A histidine on a surface loop of the target, an iron-sulfur flavoprotein, is the landmark of this binding site. Next to it runs a helix bearing leucine, tyrosine and proline, with charged residues nearby. The binder is a 79-residue miniprotein that meets this surface with its second and third helices. Every structure and outcome here is computed, and nothing has been measured.

Target sequence: MINDIKILGVGGSPRKNGNTDVLLDSFLKGAESAGVETKKVLLRDYSIEPCIGCERCRKTGTCTRFHDGMSLLYPEIEAAKGLTLGSPTYNYNVTALMKAFIDRLYPYYNFTNVRPRRYSSKLAGQGRKAIVFSVCEQLEIEEMGFTLGALGMPLEALGYEIVEKFPVTGYFDRGAVSRDEELLRKTFEAGKKMAEALH

Starting binder sequence: GKLSEEELKKIKEEYVKRAEEGLKDIEEIKKTPEVKKKLEKFKNTLKDIKEIIKNGNQEEVLKVIPTLKQILEEVKSMQ

The predicted pose of the binder on its target:
């Protein structure tokens, strides 16, 4: 059975069963309630080398410098019109796992031959939509620093419409968000809404 | 740890064989156009990994084996 609409969820937490994992599940359950197929990827389950800037992908169209976890993830990214990226805030930014994943999306860009280079994306113009979210311990959203921007700006550059930037503050203990019924309802509804918008 | 030449040779033989079996499995999967694109990417990656295993030193070989296993599991799930 062919499924034209799919949402990929990507979690960047190194902690098993943490708040990021619970929230990612809620976003994806929301999408599934709207009849959209989802796939969950937890970056801690993959070996992903940081991009080294070699530019080999300019010729090949994909990364051939490393044969690692991104080799499984590129097809999933390409098949999914929807994307949910979530990371805990580590030191005012995304986790190292999430940053490595984001940097390895470099093959999707086209660049001009002049300096400074203009760029475009192989993924642009495809109706792609994304939710980005982050969890931090502190109550004040300013303590997230650059985290939501670091998730969202690369996706905008790749051609995604960011339909939700979702901050979650005040949670450190593993899985504590699971007791917050209103938060789980809000994240479920956001996932559902994105899935409906992709139809 | 450090592997003897004989231990490394046995690992290479095992995983080259598993990569070749994966390539054959991909050819036998009946597919939609979308799944065909995904399998073509896996096919190209398996070919590259096979050559790395055949020709690589211990560190190069051991580095790609986890990815090989993950691809083979994904292909199996698509059958």
């Amino acid at each position: 059975m062919i499924n034209d609409i799919k949402i990929l969820g990507v979690g960047g937490s190194p902690r098993k069963n943490g708040n990021t994992d619970v929230l990612l599940d809620s976003f994806l359950k929301g999408a599934e309630s709207a009849g959209v197929e989802t796939k969950k990827v937890l970056l801690r389950d993959y070996s992903i080398e940081p991009c080294i800037g070699c530019e080999r992908c300019r010729k090949t169209g994909t990364c051939t410098r490393f044969h690692d976890g991104m080799s499984l993830l590129y097809p999933e990214i390409e098949a999914a019109k929807g994307l949910t990226l979530g990371s805990p805030t580590y030191n005012y930014n995304v986790t190292a796992l999430m940053k490595a994943f984001i940097d390895r999306l470099y093959p999707y860009y086209n660049f001009t031959n002049v300096r400074p280079r203009r760029y475009s994306s192989k993924l642009a113009g495809q109706g792609r939509k994304a939710i980005v979210f982050s969890v931090c311990e502190q109550l004040e959203i300013e303590e997230m620093g650059f985290t939501l921007g670091a998730l969202g700006m690369p996706l905008e550059a790749l051609g995604y419409e960011i339909v939700e930037k979702f901050p979650v503050t005040g949670y450190f203990d593993r899985g504590a968000v699971s007791r917050d019924e209103e938060l789980l309802r809000k994240t479920f509804e956001a996932g559902k809404k994105m899935a409906e918008a992709l139809h | 740890g450090k592997l003897s030449e004989e231990e490394l040779k046995k690992i290479k033989e095992e995983y080259v064989k598993r990569a070749e079996e994966g390539l054959k499995d991909i050819e036998e999967i009946k597919k939609t156009p979308e799944v065909k694109k995904k399998l073509e990417k896996f096919k190209n990656t398996l070919k590259d990994i096979k050559e790395i295993i055949k020709n690589g030193n211990q560190e190069e070989v051991l580095k790609v084996i986890p990815t090989l296993k993950q691809i083979l599991e994904e292909v199996k799930s698509m059958q």

In the starting model, binder D48, I49, I52 and T67 gather around that histidine, target H67. Binder F42, Q70 and I71 rest against target L72, while binder K38 and K41 lie over target P75. Each variant changes the current lead, the best binder so far, which is initially the starting design.

## Variant 1: E34L and K38E

I'm tempted to drop E34L with K38E from the panel. Would that mean missing a better binder?

Prediction: No, drop it; binding is expected to decline.

Binder E34, in a loop, only grazes target A79, while binder K38 in helix 2 touches target P75 and forms a salt bridge with E76. The variant has no reliably modelled position on the target. A glutamate facing E76 could be repelled, but the two changes are not separated here.

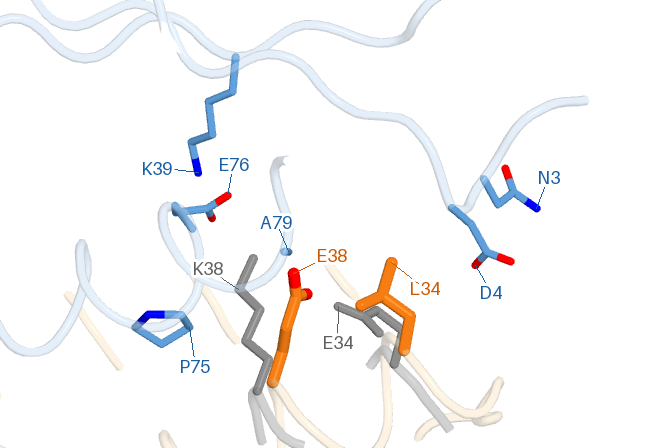
K38E and E34L near target K39, P75, E76 and A79, with old side chains gray, new ones orange and target residues blue. Only one of the repeated predictions is pictured each time, with dashes for its possible hydrogen bonds; the description keeps to bonds found in a majority of the models.

## Variant 2: E34M

Does the E34M variant hold on to the target more tightly?

Prediction: Seemingly not; its modelled grip loosens.

With methionine in the loop, the binder cannot be placed with confidence. The original glutamate's faint contact with target A79 does not explain the loss. The starting design remains the current lead.

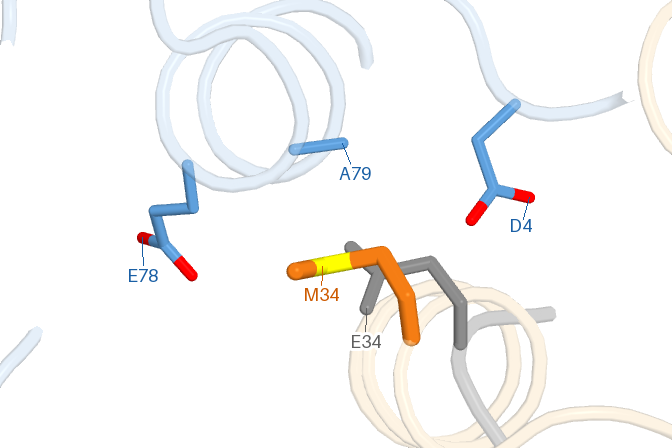
E34M near target D4, E78 and A79.

## Variant 3: I71M

Suppose I71M were introduced into the binder. What would happen to its binding?

Prediction: It would be expected to improve.

In helix 3, isoleucine touches target L72, whereas methionine reaches both S71 and L72. Binder F42 also gains contact with target P75, though binder T67 stops resting against target H67. The longer, flexible side chain seems to fit the target helix better. I71M is carried forward.

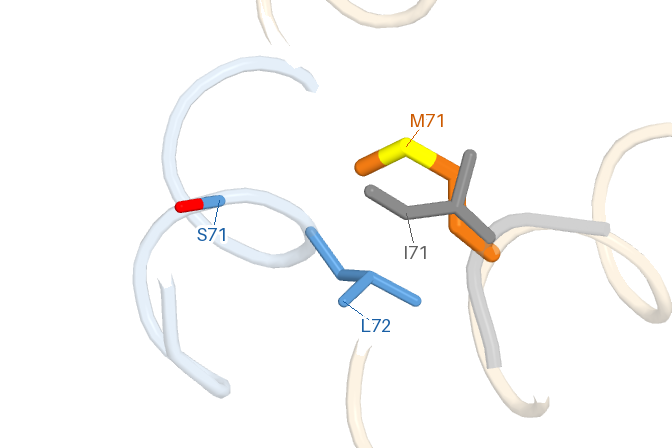
I71M beside target S71 and L72.

## Variant 4: K38E and Q70G

Is the K38E and Q70G variant likely to gain or lose affinity?

Prediction: It is predicted to lose a great deal.

Binder K38 pairs with target E76. Binder Q70, in helix 3, hydrogen-bonds to the backbone of target D45 and lies against Y46 and L72. No dependable complex emerges after the changes. The charge reversal, the lost side chain or glycine's tendency to loosen helices could each contribute. Neither change is kept.

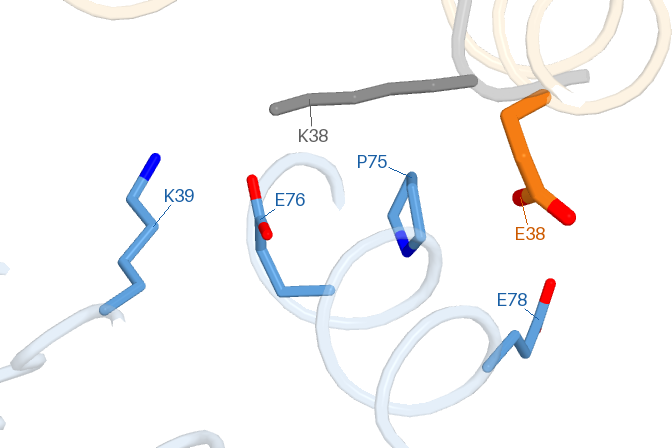
K38E near target K39, P75, E76 and E78, with the variant overlaid on the earlier design's pose.

## Variant 5: D48Y and V64R

Do D48Y and V64R affect how the binder binds?

Prediction: They seem to: computed binding weakens.

Binder D48 in helix 2 hydrogen-bonds to target H67, which binder V64 in helix 3 only brushes. The variant's placement is uncertain. Larger side chains may crowd the histidine, but neither can be blamed individually, and both are discarded.

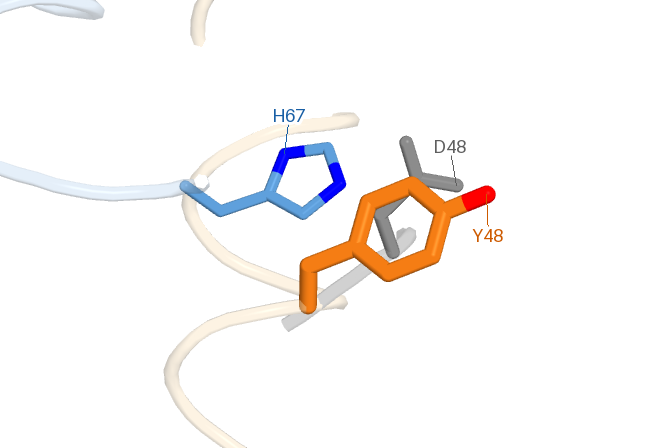
D48Y beside target H67.

## Variant 6: E34K and K41Y

Any binding benefit from E34K with K41Y?

Prediction: Yes, a large predicted benefit.

Binder E34 has no lasting contact in the current lead, but lysine there forms a salt bridge with target E37. In helix 2, Y41 gives up the lysine's bridge to target E78, keeps P75 and adds Y74. Both the new charge pair and the aromatic packing plausibly help, and the changes go forward together.

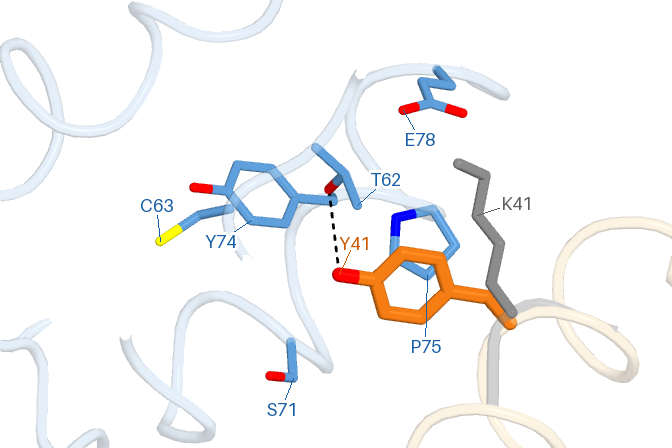
K41Y among target T62, Y74, P75 and E78.

## Variant 7: Y41F

I'm tempted to drop Y41F. Would I miss a better binder?

Prediction: No, it is expected to bind about the same.

Phenylalanine keeps the contacts with target Y74 and P75 and adds T62 and S71. The tyrosine hydroxyl appears dispensable, but removing it brings no clear gain, so the current lead keeps Y41.

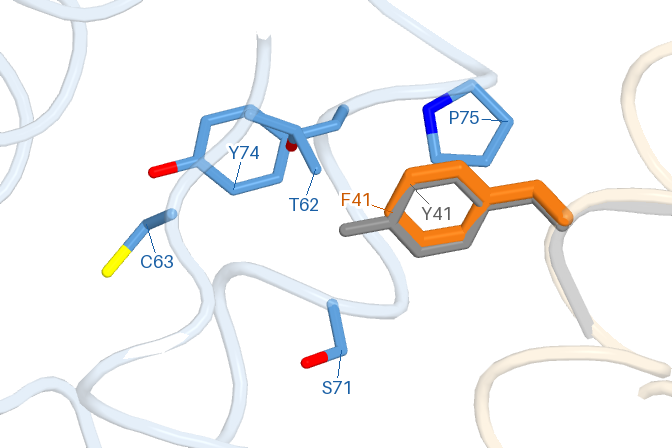
Y41F among target T62, S71, Y74 and P75.

## Variant 8: D48E and T67V

Does the D48E and T67V variant hold the target more tightly?

Prediction: Seemingly not; its predicted grip loosens.

Binder E48 preserves the hydrogen bond to target H67. In helix 3, V67 keeps threonine's contact with target D68 and adds H67, while binder Y41 gains target T62. These contacts do not account for the decline, and neither change is kept.

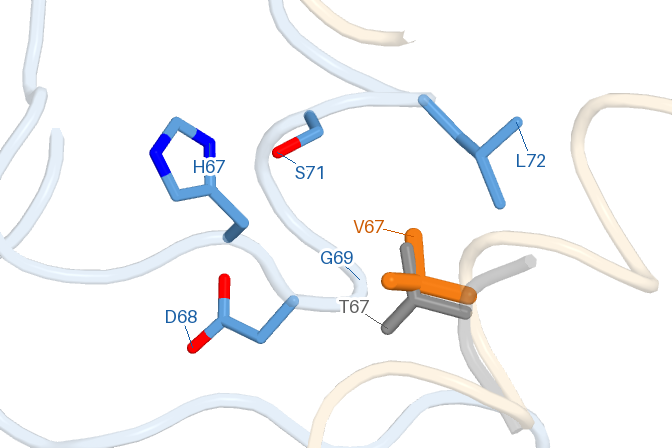
T67V beside target H67 and D68.

## Variant 9: Y41F and E74D

Suppose Y41F and E74D were introduced together. What would happen to binding?

Prediction: It would be expected to weaken sharply.

Binder F41 again touches target T62, S71, Y74 and P75. Since Y41F alone is neutral, suspicion falls on E74D in helix 3. Glutamate forms a salt bridge with target K39, whereas aspartate only skims K39 and L72. The charge is the same, but the reach is probably too short. The current lead stands.

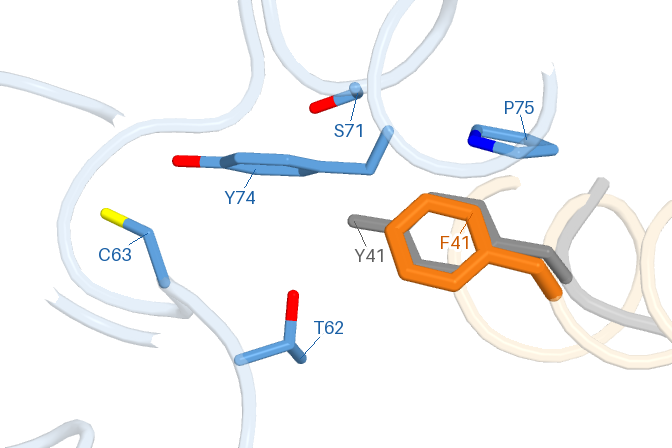
Y41F in this variant, near target T62, S71, Y74 and P75.

## Variant 10: K37H and L68A

Is the K37H and L68A variant likely to gain or lose affinity?

Prediction: It is predicted to gain affinity.

In helix 2, binder H37 replaces the lysine's salt bridge to target E78 with a hydrogen bond and also leans on P75. Binder position 68, in helix 3, has no persistent target contact before or after, so any effect there is presumably indirect. The credit cannot be divided, and both changes are carried forward.

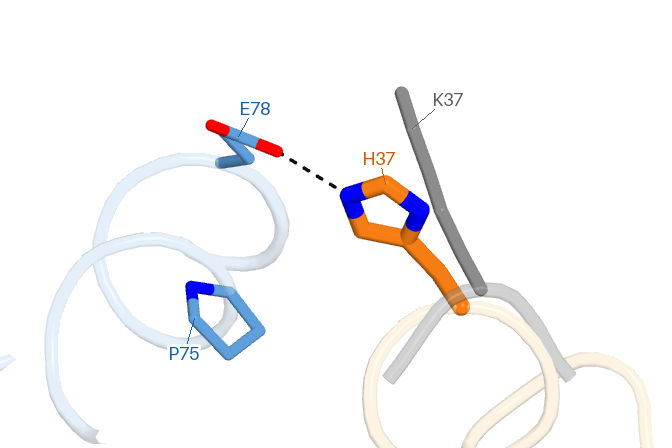
K37H beside target P75 and E78.

## Variant 11: Y41M

Does Y41M affect how the binder binds?

Prediction: It seems to: modelled binding improves.

In the current lead, Y41 hydrogen-bonds to target T62 and touches Y74 and P75. Methionine instead lies along P75 and E78. Binder F42 regains target P75 as binder H37 loses it. A flexible nonpolar chain may let the neighbouring residues settle better around the proline. Y41M is kept.

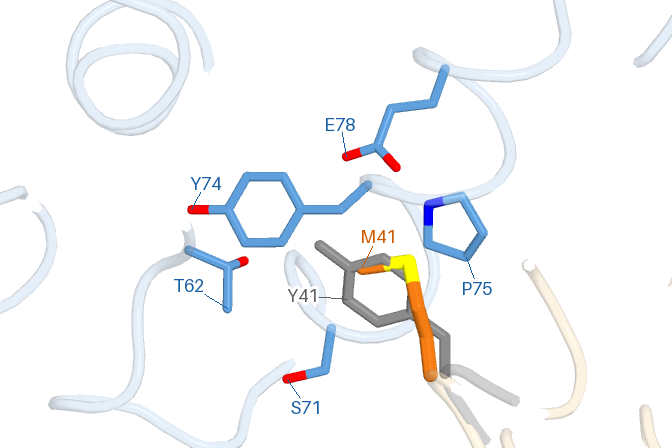
Y41M among target T62, Y74, P75 and E78.

## Variant 12: M71V

Any binding benefit from M71V?

Prediction: None. It is a predicted liability.

Valine keeps target L72 but loses S71, and binder F42 slips off target P75. Contacts gained elsewhere do not appear to compensate. Like the original isoleucine, valine branches near the backbone and probably lacks methionine's reach. M71 stays.

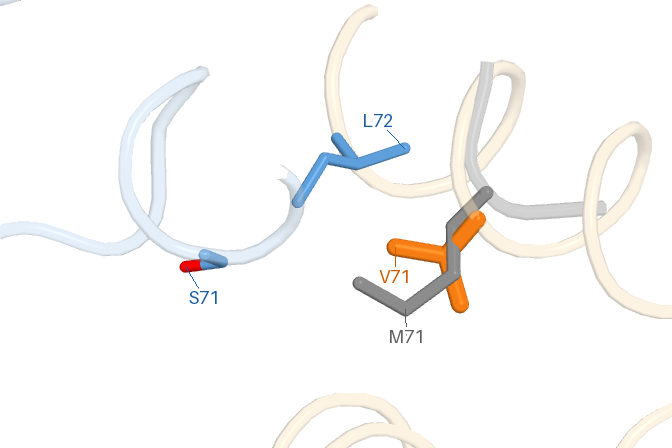
M71V beside target S71 and L72.

## Variant 13: F42V

If I drop F42V from the panel, would I miss a better binder?

Prediction: No, drop it; predicted binding falls steeply.

Binder F42 in helix 2 spans target L72 and P75, whereas valine scarcely reaches L72. Neighbouring contacts shift, and the salt bridge from binder E74 to target K39 disappears. The large ring seems to seat this part of the interface, and it is retained.

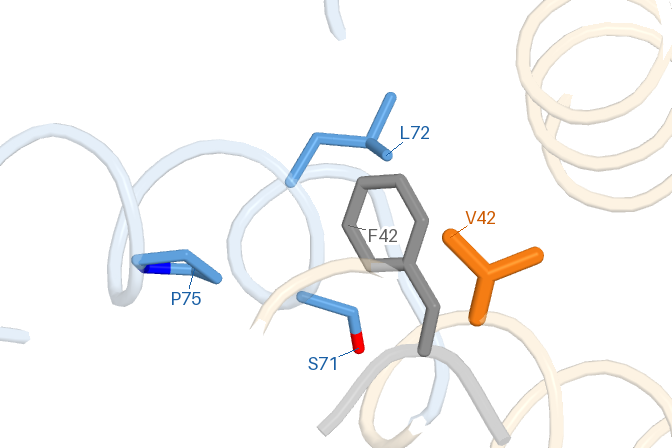
F42V near target S71, L72 and P75.

## Variant 14: K63E

Does the K63E variant hold on more tightly?

Prediction: Seemingly not; its computed grip loosens.

Binder K63 in helix 3 forms a salt bridge with target E49. Glutamate puts a negative charge beside that same residue, probably turning attraction into repulsion. K63 stays.

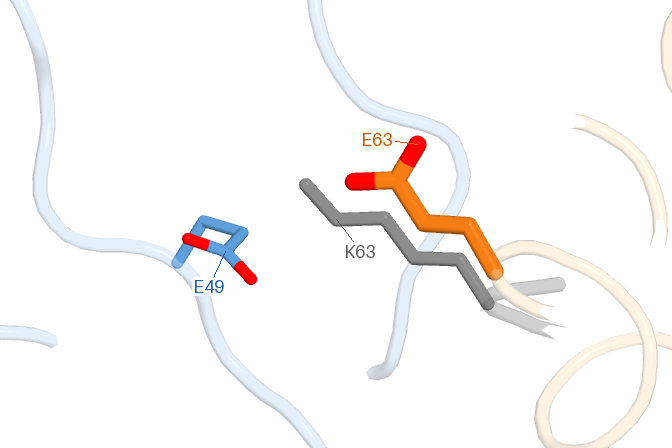
K63E beside target E49.

## Variant 15: M41E

Suppose M41E were introduced. What would happen to binding?

Prediction: It would be expected to weaken greatly.

Glutamate still touches target P75, but brings a like charge up to E78, where methionine lies uncharged. Binder F42 also loses target P75. Repulsion is a likely cause, and the current lead keeps M41.

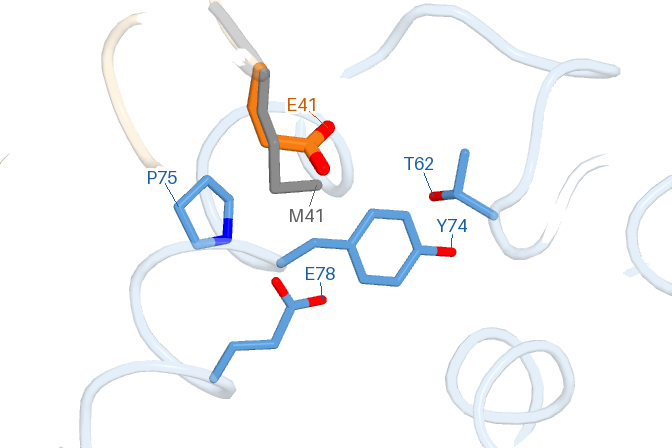
M41E near target Y74, P75 and E78.

## Variant 16: V64I

Is the V64I variant likely to gain or lose affinity?

Prediction: It is expected to lose affinity.

Either side chain makes only glancing contact with target H67. However, binder I49 loses its contact with that histidine, and binder K63 no longer nestles against target E49. The extra bulk may nudge these neighbours out of place. V64 stays.

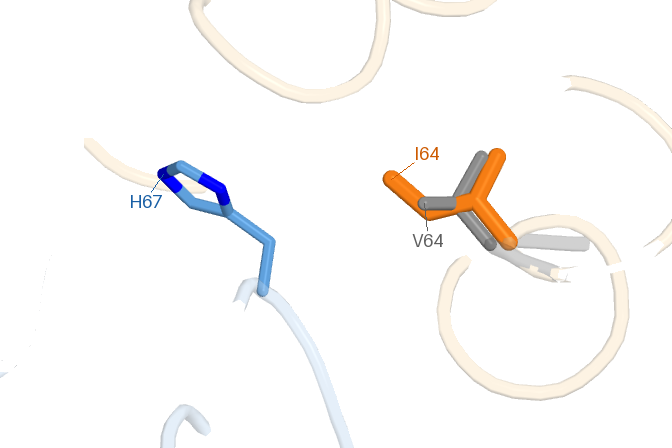
V64I near target H67.

## Variant 17: M41Y and F42L

Do M41Y and F42L affect how the binder binds?

Prediction: They seem to: predicted binding becomes much weaker.

Binder Y41 keeps target P75 and E78, adding Y74 and a hydrogen bond to E78. Binder L42, however, loses target P75 and hardly meets L72. Restoring tyrosine undoes an earlier gain, and losing the F42 ring probably adds to the cost, as F42V suggests. Neither change is kept.

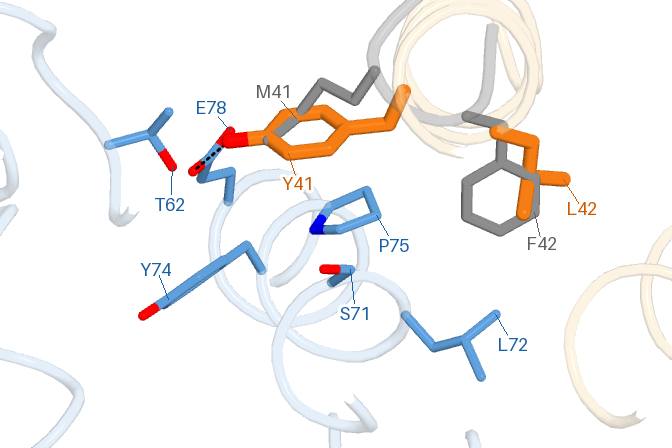
M41Y and F42L among target L72, Y74, P75 and E78.

## Variant 18: K34I

Any binding benefit from K34I?

Prediction: None. It is a major predicted liability.

Isoleucine trades the loop's salt bridge to target E37 for a contact with target D4. Because this change comes alone, it supports the inference that lysine matters here in its own right. K34 stays.

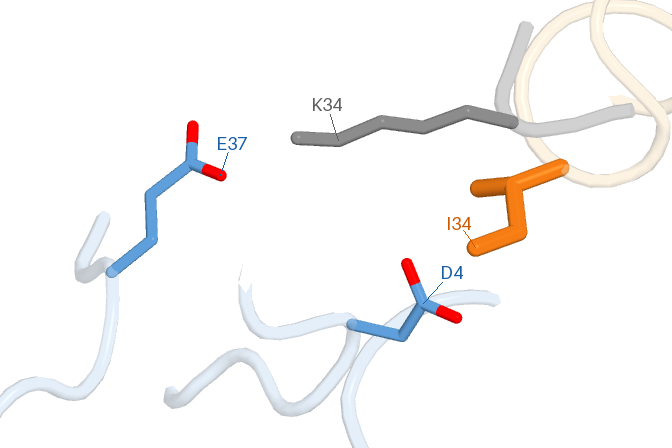
K34I near target D4 and E37.

## The final design

The best design overall is variant 11, which carries E34K, K37H, K41M, L68A and I71M relative to the start. It is predicted to bind far better than the starting binder, and its interface is modelled with confidence.

Final binder sequence: GKLSEEELKKIKEEYVKRAEEGLKDIEEIKKTPKVKHKLEMFKNTLKDIKEIIKNGNQEEVLKVIPTAKQMLEEVKSMQ

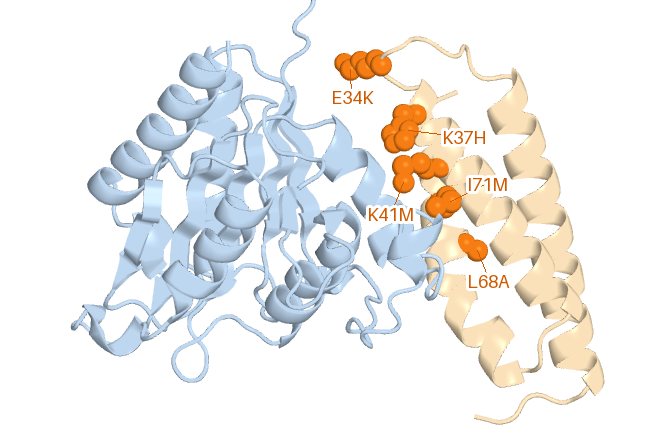
The whole final complex, with the target pale blue, the binder pale orange and side chains that differ from the start as orange spheres.

## What this target wants

The predictions favor nonpolar coverage of the target helix around S71, L72 and P75. On the binder, that means phenylalanine at 42 and long, flexible methionines at 41 and 71.

Around that patch, they favor complementary charges with enough reach: binder K34 for target E37, binder K63 for target E49 and binder E74 for target K39. The best model also pairs binder K38 with target E76, and has binder H37, D48 and Q70 hydrogen-bonding to target E78, H67 and the D45 backbone, respectively. The evidence for those four binder residues, and for A68, is less direct because they change only in pairs.

The predictions argue against smaller side chains at binder 42 or 71, a shorter acid at 74, nonpolar residues at 34, and glutamate at 41, 63 and probably 38. Near target H67 they favor leaving binder D48, V64 and T67 alone, since every variant that alters them fares worse, even when it adds contacts.